The starting design is a nanobody that lays its CDR2 against a helical face of a HEPN domain-containing protein from Sedimentibacter, while its CDR3 reaches toward an adjoining loop. Every structure and binding outcome described here comes from computational prediction rather than measurement.

Target sequence: MATYLEIAENEYKFLIETLEIGDYANVAYKSQQASEKYLKHLVEIKGEPSKNVRELLHTHSLQSLYRYLKNTLDIEIELDISELSLLTSLYYDVRYPNINYFIPDKREAMLYIEITKEIRRKVLAIIEE

Starting binder sequence: EVQLVESGGGTVQPGGSLRLSCEVSGTNFNAIAMGWDRQAPGKQRELVATILPNGIAAYADSVKGRFAISRDKDKNTVYLEMNNLKPEDTAVYYCDVSRLGTRDRPREESWGQGTQVTVSS

Structure prediction before any mutation:
Amino acid sequence: MATYLEIAENEYKFLIETLEIGDYANVAYKSQQASEKYLKHLVEIKGEPSKNVRELLHTHSLQSLYRYLKNTLDIEIELDISELSLLTSLYYDVRYPNINYFIPDKREAMLYIEITKEIRRKVLAIIEE
Amino acid sequence: EVQLVESGGGTVQPGGSLRLSCEVSGTNFNAIAMGWDRQAPGKQRELVATILPNGIAAYADSVKGRFAISRDKDKNTVYLEMNNLKPEDTAVYYCDVSRLGTRDRPREESWGQGTQVTVSS
């Protein structure tokens, strides 16, 4: 069974290739998915088993995962809530034909990748402590 | 109404350095992405660098390692430090402010008038 970290790393490594072929909607989606899995990995390895944690691990909300890590577990990780909310919206807004659907441009995709890289860097630093 | 005032352009020799500045007013500086685009004669405008309020930055491949974008929230200013300048960096440089697009809030971009950078011997 793959860990959240293994899944996150696999999705992360394909971001650059996806950007290069111009599939910016998938860059957006995979950026959210990788970030979600990085944060879920910390919740799983640092959190205490509970019904609340099991329910939290089903979320796509990056800000909910972050608030648990920061406020409940008091983990020293600094992430921007507005950026987490932005990435969270990409799970829904680039996948389904709905009122919020849009196709990102290259600048947006590049920024999503950079946000994901920062999240990855901070998560990996905590894992290696 | 967003207003952008660019400065810092000029003529330098290859290998030289310049620092561009862009002072922003008429918007919430802490809620937007800012950046620099450039356009050489006869070429399309291209992204040079962009930065989020928290300092996360992205760069075009052609300028990585040579250019650095930064922001000063106290002065509502974004900077582009350009080092090891090459003739191919010659262009008009435009400051931009943008809000990343969503369905409810389309992309919003505003541009300055531009500042000329010329790299020649």

Numbering is sequential along each chain, not by antibody convention. Binder Leu47, Thr50, Leu52, Ile56 and Ala58 cover a largely nonpolar patch around target Met110, Leu111 and Ile115. In CDR3, Asp96 and Glu109 pair with target Arg107, while the binder's own Arg107 pairs with target Asp105 and Glu108. Each trial is compared with the incumbent, the best design so far.

Trial 1 makes the CDR2 mutation L52H, where leucine packs against target Glu83, Leu111 and Ile115. The predicted verdict is strongly detrimental. No reliable binding mode emerges, and a polar ring probably suits this greasy patch poorly.

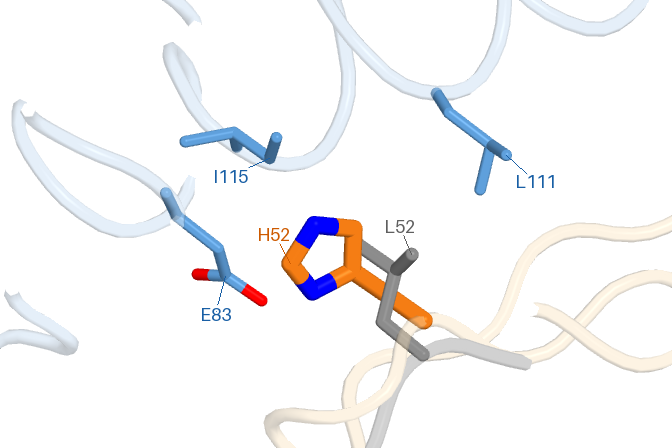
L52H overlaid on the earlier pose near Glu83, Leu111 and Ile115, with the old side chain gray, the new one orange and target residues blue. These views use one predicted model apiece and draw its polar contacts as dashes; the description keeps to bonds found in a majority of the models.

Trial 2 tests R103Y in CDR3, where arginine hydrogen-bonds to the backbone of target Ile99 and Tyr101 and rests against Asn100 and Tyr101. The bottom line is much poorer predicted binding. The variant cannot be placed with confidence, perhaps because a rigid ring fits badly beside the target loop.

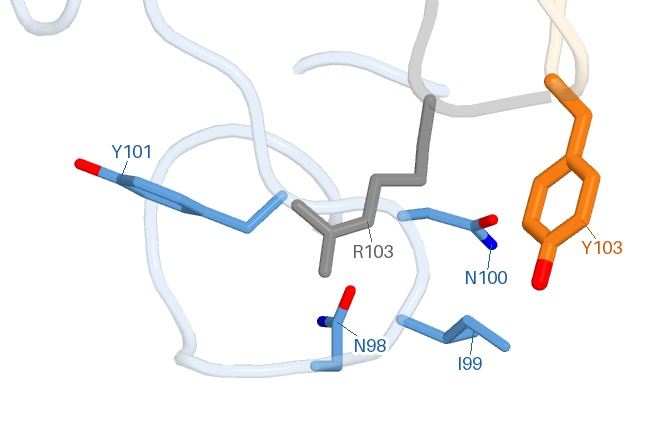
R103Y overlaid on the earlier pose, with target Asn98 through Tyr101.

Trial 3, L52E, again replaces the leucine lying on target Glu83, Leu111 and Ile115. Introducing it sharply lowers predicted affinity. The docking becomes uncertain, plausibly because a carboxylate would be buried among nonpolar groups and beside another acid.

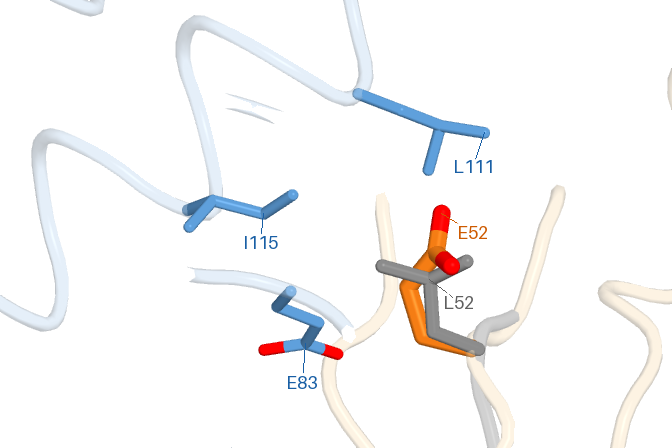
L52E overlaid on the earlier pose, with target Glu83, Leu111 and Ile115.

Trial 4, A58P, changes the CDR2 alanine that sits against target Met110. The variant is predicted to be highly detrimental. No dependable pose results; proline removes a backbone hydrogen-bond donor and may distort the strand.

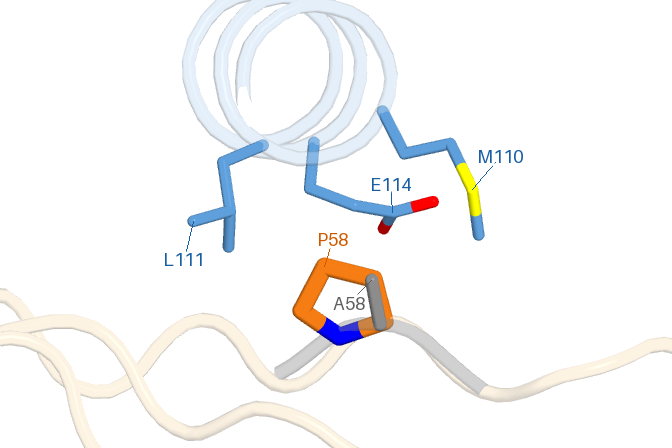
A58P overlaid on the earlier pose, with target Met110, Leu111 and Glu114.

Trial 5, T102K, alters a CDR3 threonine that only grazes target Phe102. Predicted binding is essentially unaffected, and the incumbent stays. Lysine brushes target Ser89, Asp93 and Asn100, apparently too lightly to add anything.

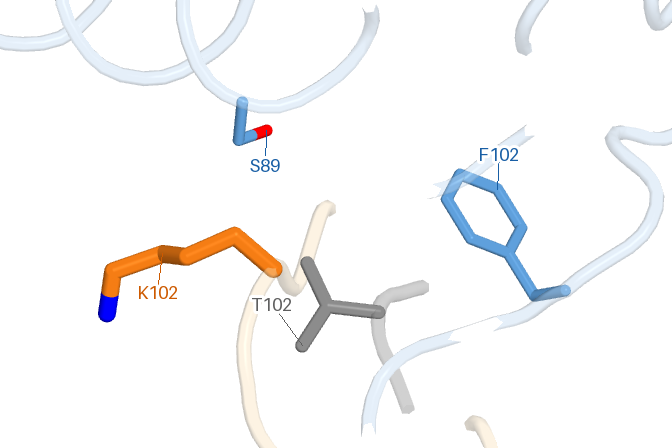
T102K with target Ser89 and Phe102.

Trial 6, R103E, reverses the charge of the arginine that bonds to the backbone of target Ile99 and Tyr101. The mutation greatly reduces computed affinity. The pose is unresolved, and repulsion from nearby target Asp93 is a possible cause.

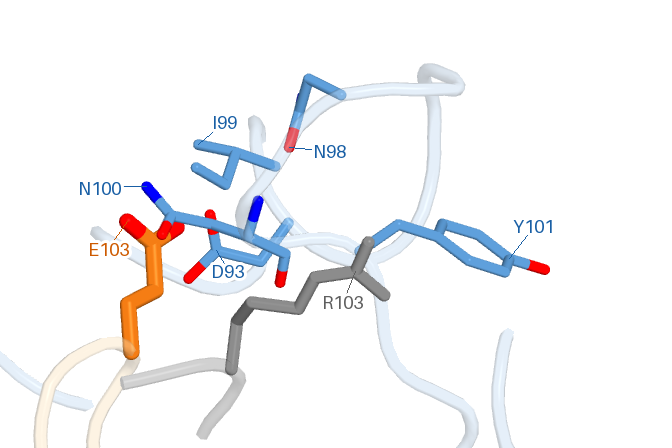
R103E overlaid on the earlier pose, with target Asp93 and Asn98 through Tyr101.

Trial 7, A58L, enlarges the side chain that meets target Met110. The computed verdict is detrimental. Again no trustworthy placement is found, suggesting too little room for leucine against the helix.

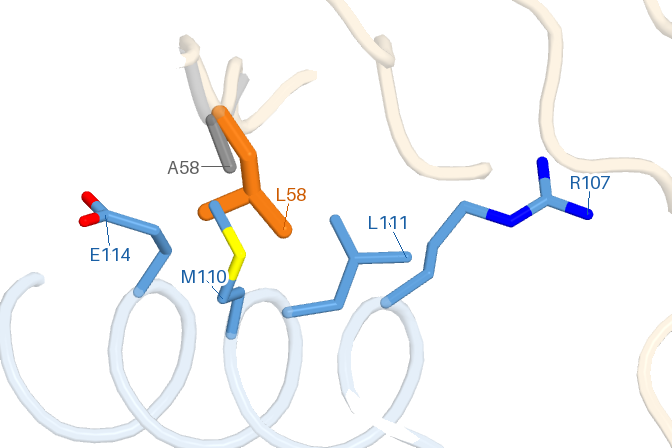
A58L overlaid on the earlier pose, with target Arg107, Met110, Leu111 and Glu114.

Trial 8, R105Q, removes a charge from a CDR3 position with no consistent target contact. The result is improved predicted binding, and the variant becomes the incumbent. Glutamine makes no lasting contact either, so the contacts leave the gain unexplained.

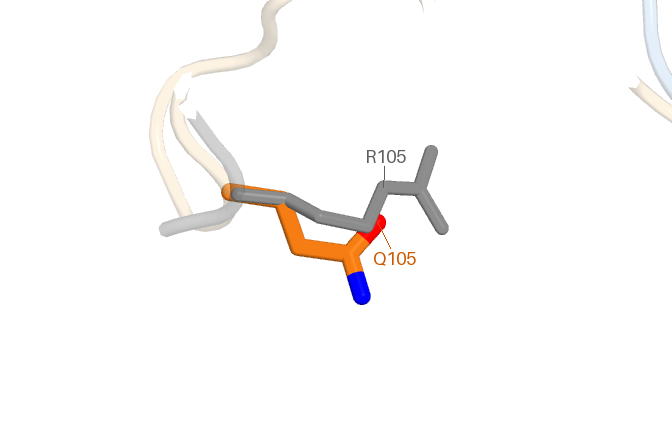
R105Q, with no target residue near enough to draw.

Trial 9, A33V, changes a CDR1 alanine in marginal contact with target Leu111. Introducing it raises predicted affinity, and it joins R105Q in the incumbent. Valine also just skims Leu111; it may fill space beside the nonpolar patch, though the contacts show no clear difference.

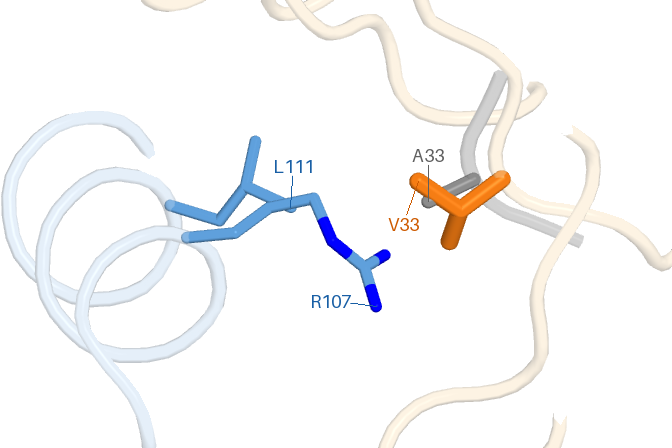
A33V with target Arg107 and Leu111.

Trial 10, A58S, adds a hydroxyl to the alanine facing target Met110. The predicted effect is severely detrimental, and no convincing pose remains. Taken with proline and leucine, this suggests a site that needs something small and nonpolar on an undistorted backbone.

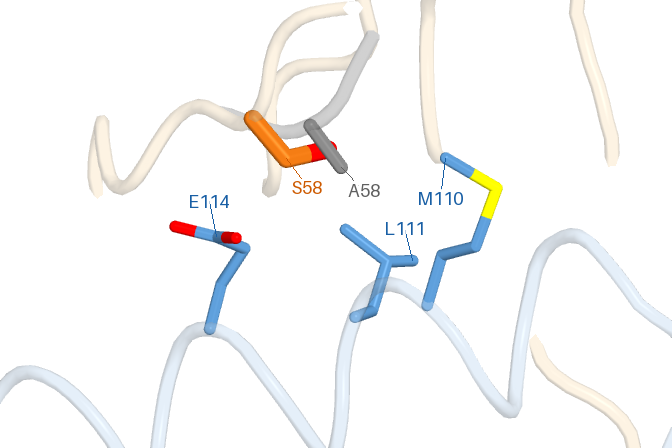
A58S overlaid on the earlier pose, with target Met110, Leu111 and Glu114.

Trial 11 repeats R103Y on the current incumbent, where the arginine now lies against target Asp93, forming a salt bridge and a backbone hydrogen bond. Modelled binding is far poorer. Tyrosine packs against target Asp93 and Asn100 and hydrogen-bonds to the latter, but both polar links to Asp93 disappear. Its bulk may displace the CDR3 loop.

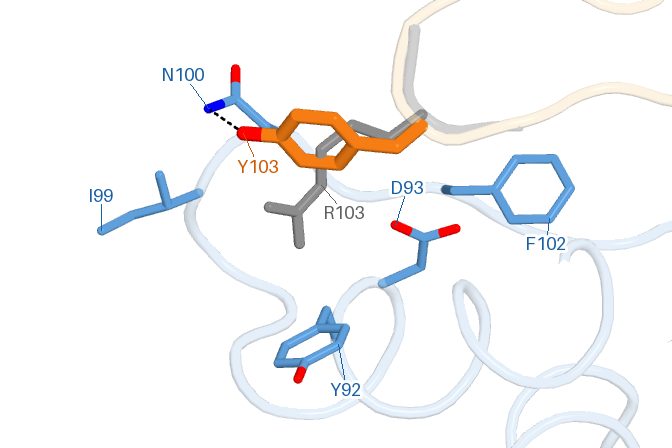
R103Y with target Tyr92, Asp93, Ile99, Asn100 and Phe102.

Trial 12, R103A, truncates the same arginine that pairs with target Asp93. The mutation keeps predicted affinity about level and is not carried forward. Alanine nestles against target Asp93 and Asn100 without either polar link. Those bonds therefore seem dispensable here, and the losses with tyrosine and glutamate more likely reflect what those side chains introduce.

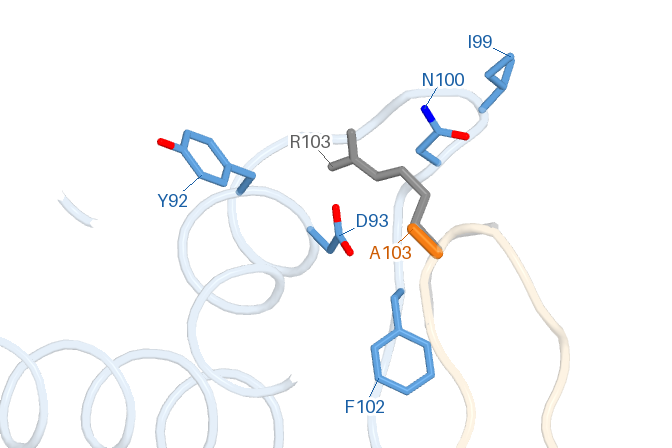
R103A with target Tyr92, Asp93, Ile99, Asn100 and Phe102.

Trial 13, S98E, replaces a CDR3 serine that now only lightly touches target Arg107. The predicted verdict is strongly detrimental. Glutamate forms a salt bridge with that arginine but also approaches target Asp105 and Glu108, and packing on target Leu111 passes from binder Leu100 to Val33. Repulsion and disturbed packing probably outweigh the new ion pair.

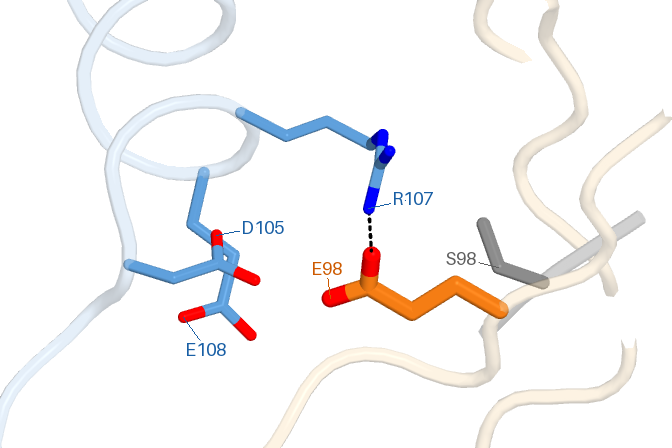
S98E with target Asp105, Arg107 and Glu108.

Trial 14, T102V, swaps hydroxyl for methyl on a threonine that now grazes target Leu86, Asp93 and Phe102. The outcome is much weaker predicted binding. Valine keeps only the faint Phe102 contact. Binder Leu100 gains packing on target Leu86, and binder Arg103 settles on Phe102 but loses its backbone hydrogen bond to Asp93. Since alanine at 103 does without that bond, a wider loop shift may be responsible, and the tolerance of lysine suggests position 102 prefers polarity.

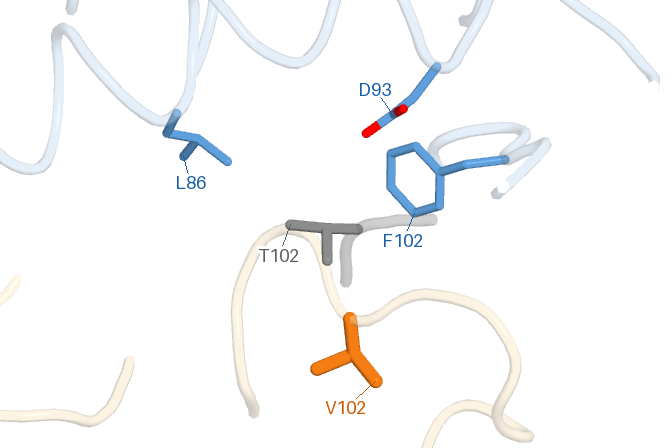
T102V with target Leu86, Asp93 and Phe102.

Trial 15, N54S, shortens a CDR2 residue that hydrogen-bonds to target Glu83. Introducing it increases predicted affinity, giving a new incumbent. Serine retains the bond, and may form it with a better fit or less loss of side-chain freedom.

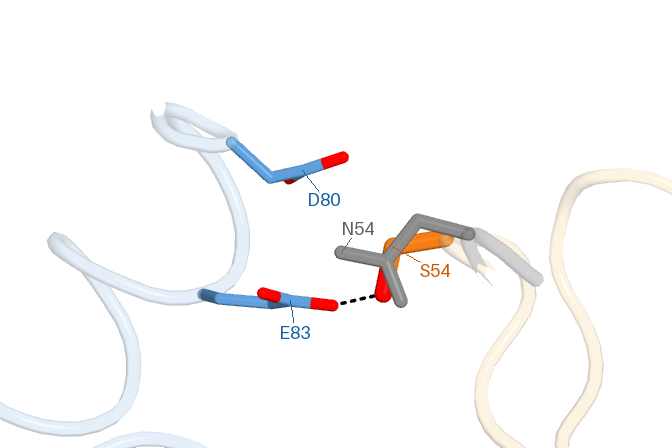
N54S with target Asp80 and Glu83.

Trial 16, M34L, changes a CDR1 methionine that makes no regular contact with the target. The predicted effect is inconsequential, so the incumbent stands. Leucine likewise stays clear of the target, as expected of a conservative exchange at a position that usually faces the nanobody core.

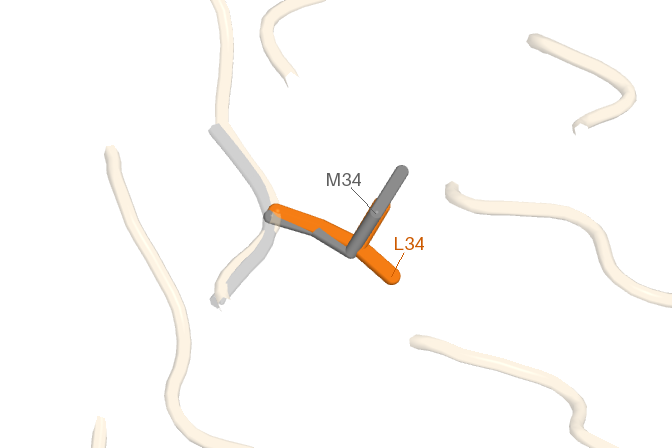
M34L, with no target residue close enough to appear.

The best design overall combines A33V, N54S and R105Q. It is predicted to bind far better than the starting design, with a confidently modelled interface.

Final binder sequence: EVQLVESGGGTVQPGGSLRLSCEVSGTNFNAIVMGWDRQAPGKQRELVATILPSGIAAYADSVKGRFAISRDKDKNTVYLEMNNLKPEDTAVYYCDVSRLGTRDQPREESWGQGTQVTVSS

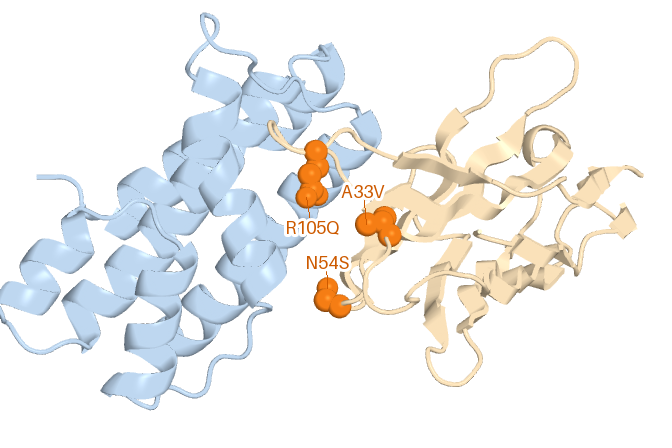
The final complex, with the target pale blue, the binder pale orange and the side chains that differ from the start as orange spheres.

Against this target, the predictions favor nonpolar cover over the helix bearing Met110, Leu111 and Ile115, supplied by binder Leu47, Thr50, Leu52, Ile56, Ala58 and Leu100. Position 52 does best as leucine, position 58 as alanine, and position 33 prefers valine to alanine. At the rim, a short hydrogen-bond donor at binder position 54 suits target Glu83.

The modelled interface also matches charges. Binder Asp37, Asp96 and Glu109 surround target Arg107, binder Arg107 pairs with target Asp105 and Glu108, and the backbone of binder Gly101 bonds to Glu108, although these positions remain untested. Further along CDR3, the predictions favor a polar residue at 102, arginine or alanine at 103, and glutamine over arginine at 105. They disfavor polar or charged replacements at 52, extra bulk, proline or a hydroxyl at 58, valine at 102, tyrosine at 103, and glutamate at 98 or 103, where the target's own acids lie close.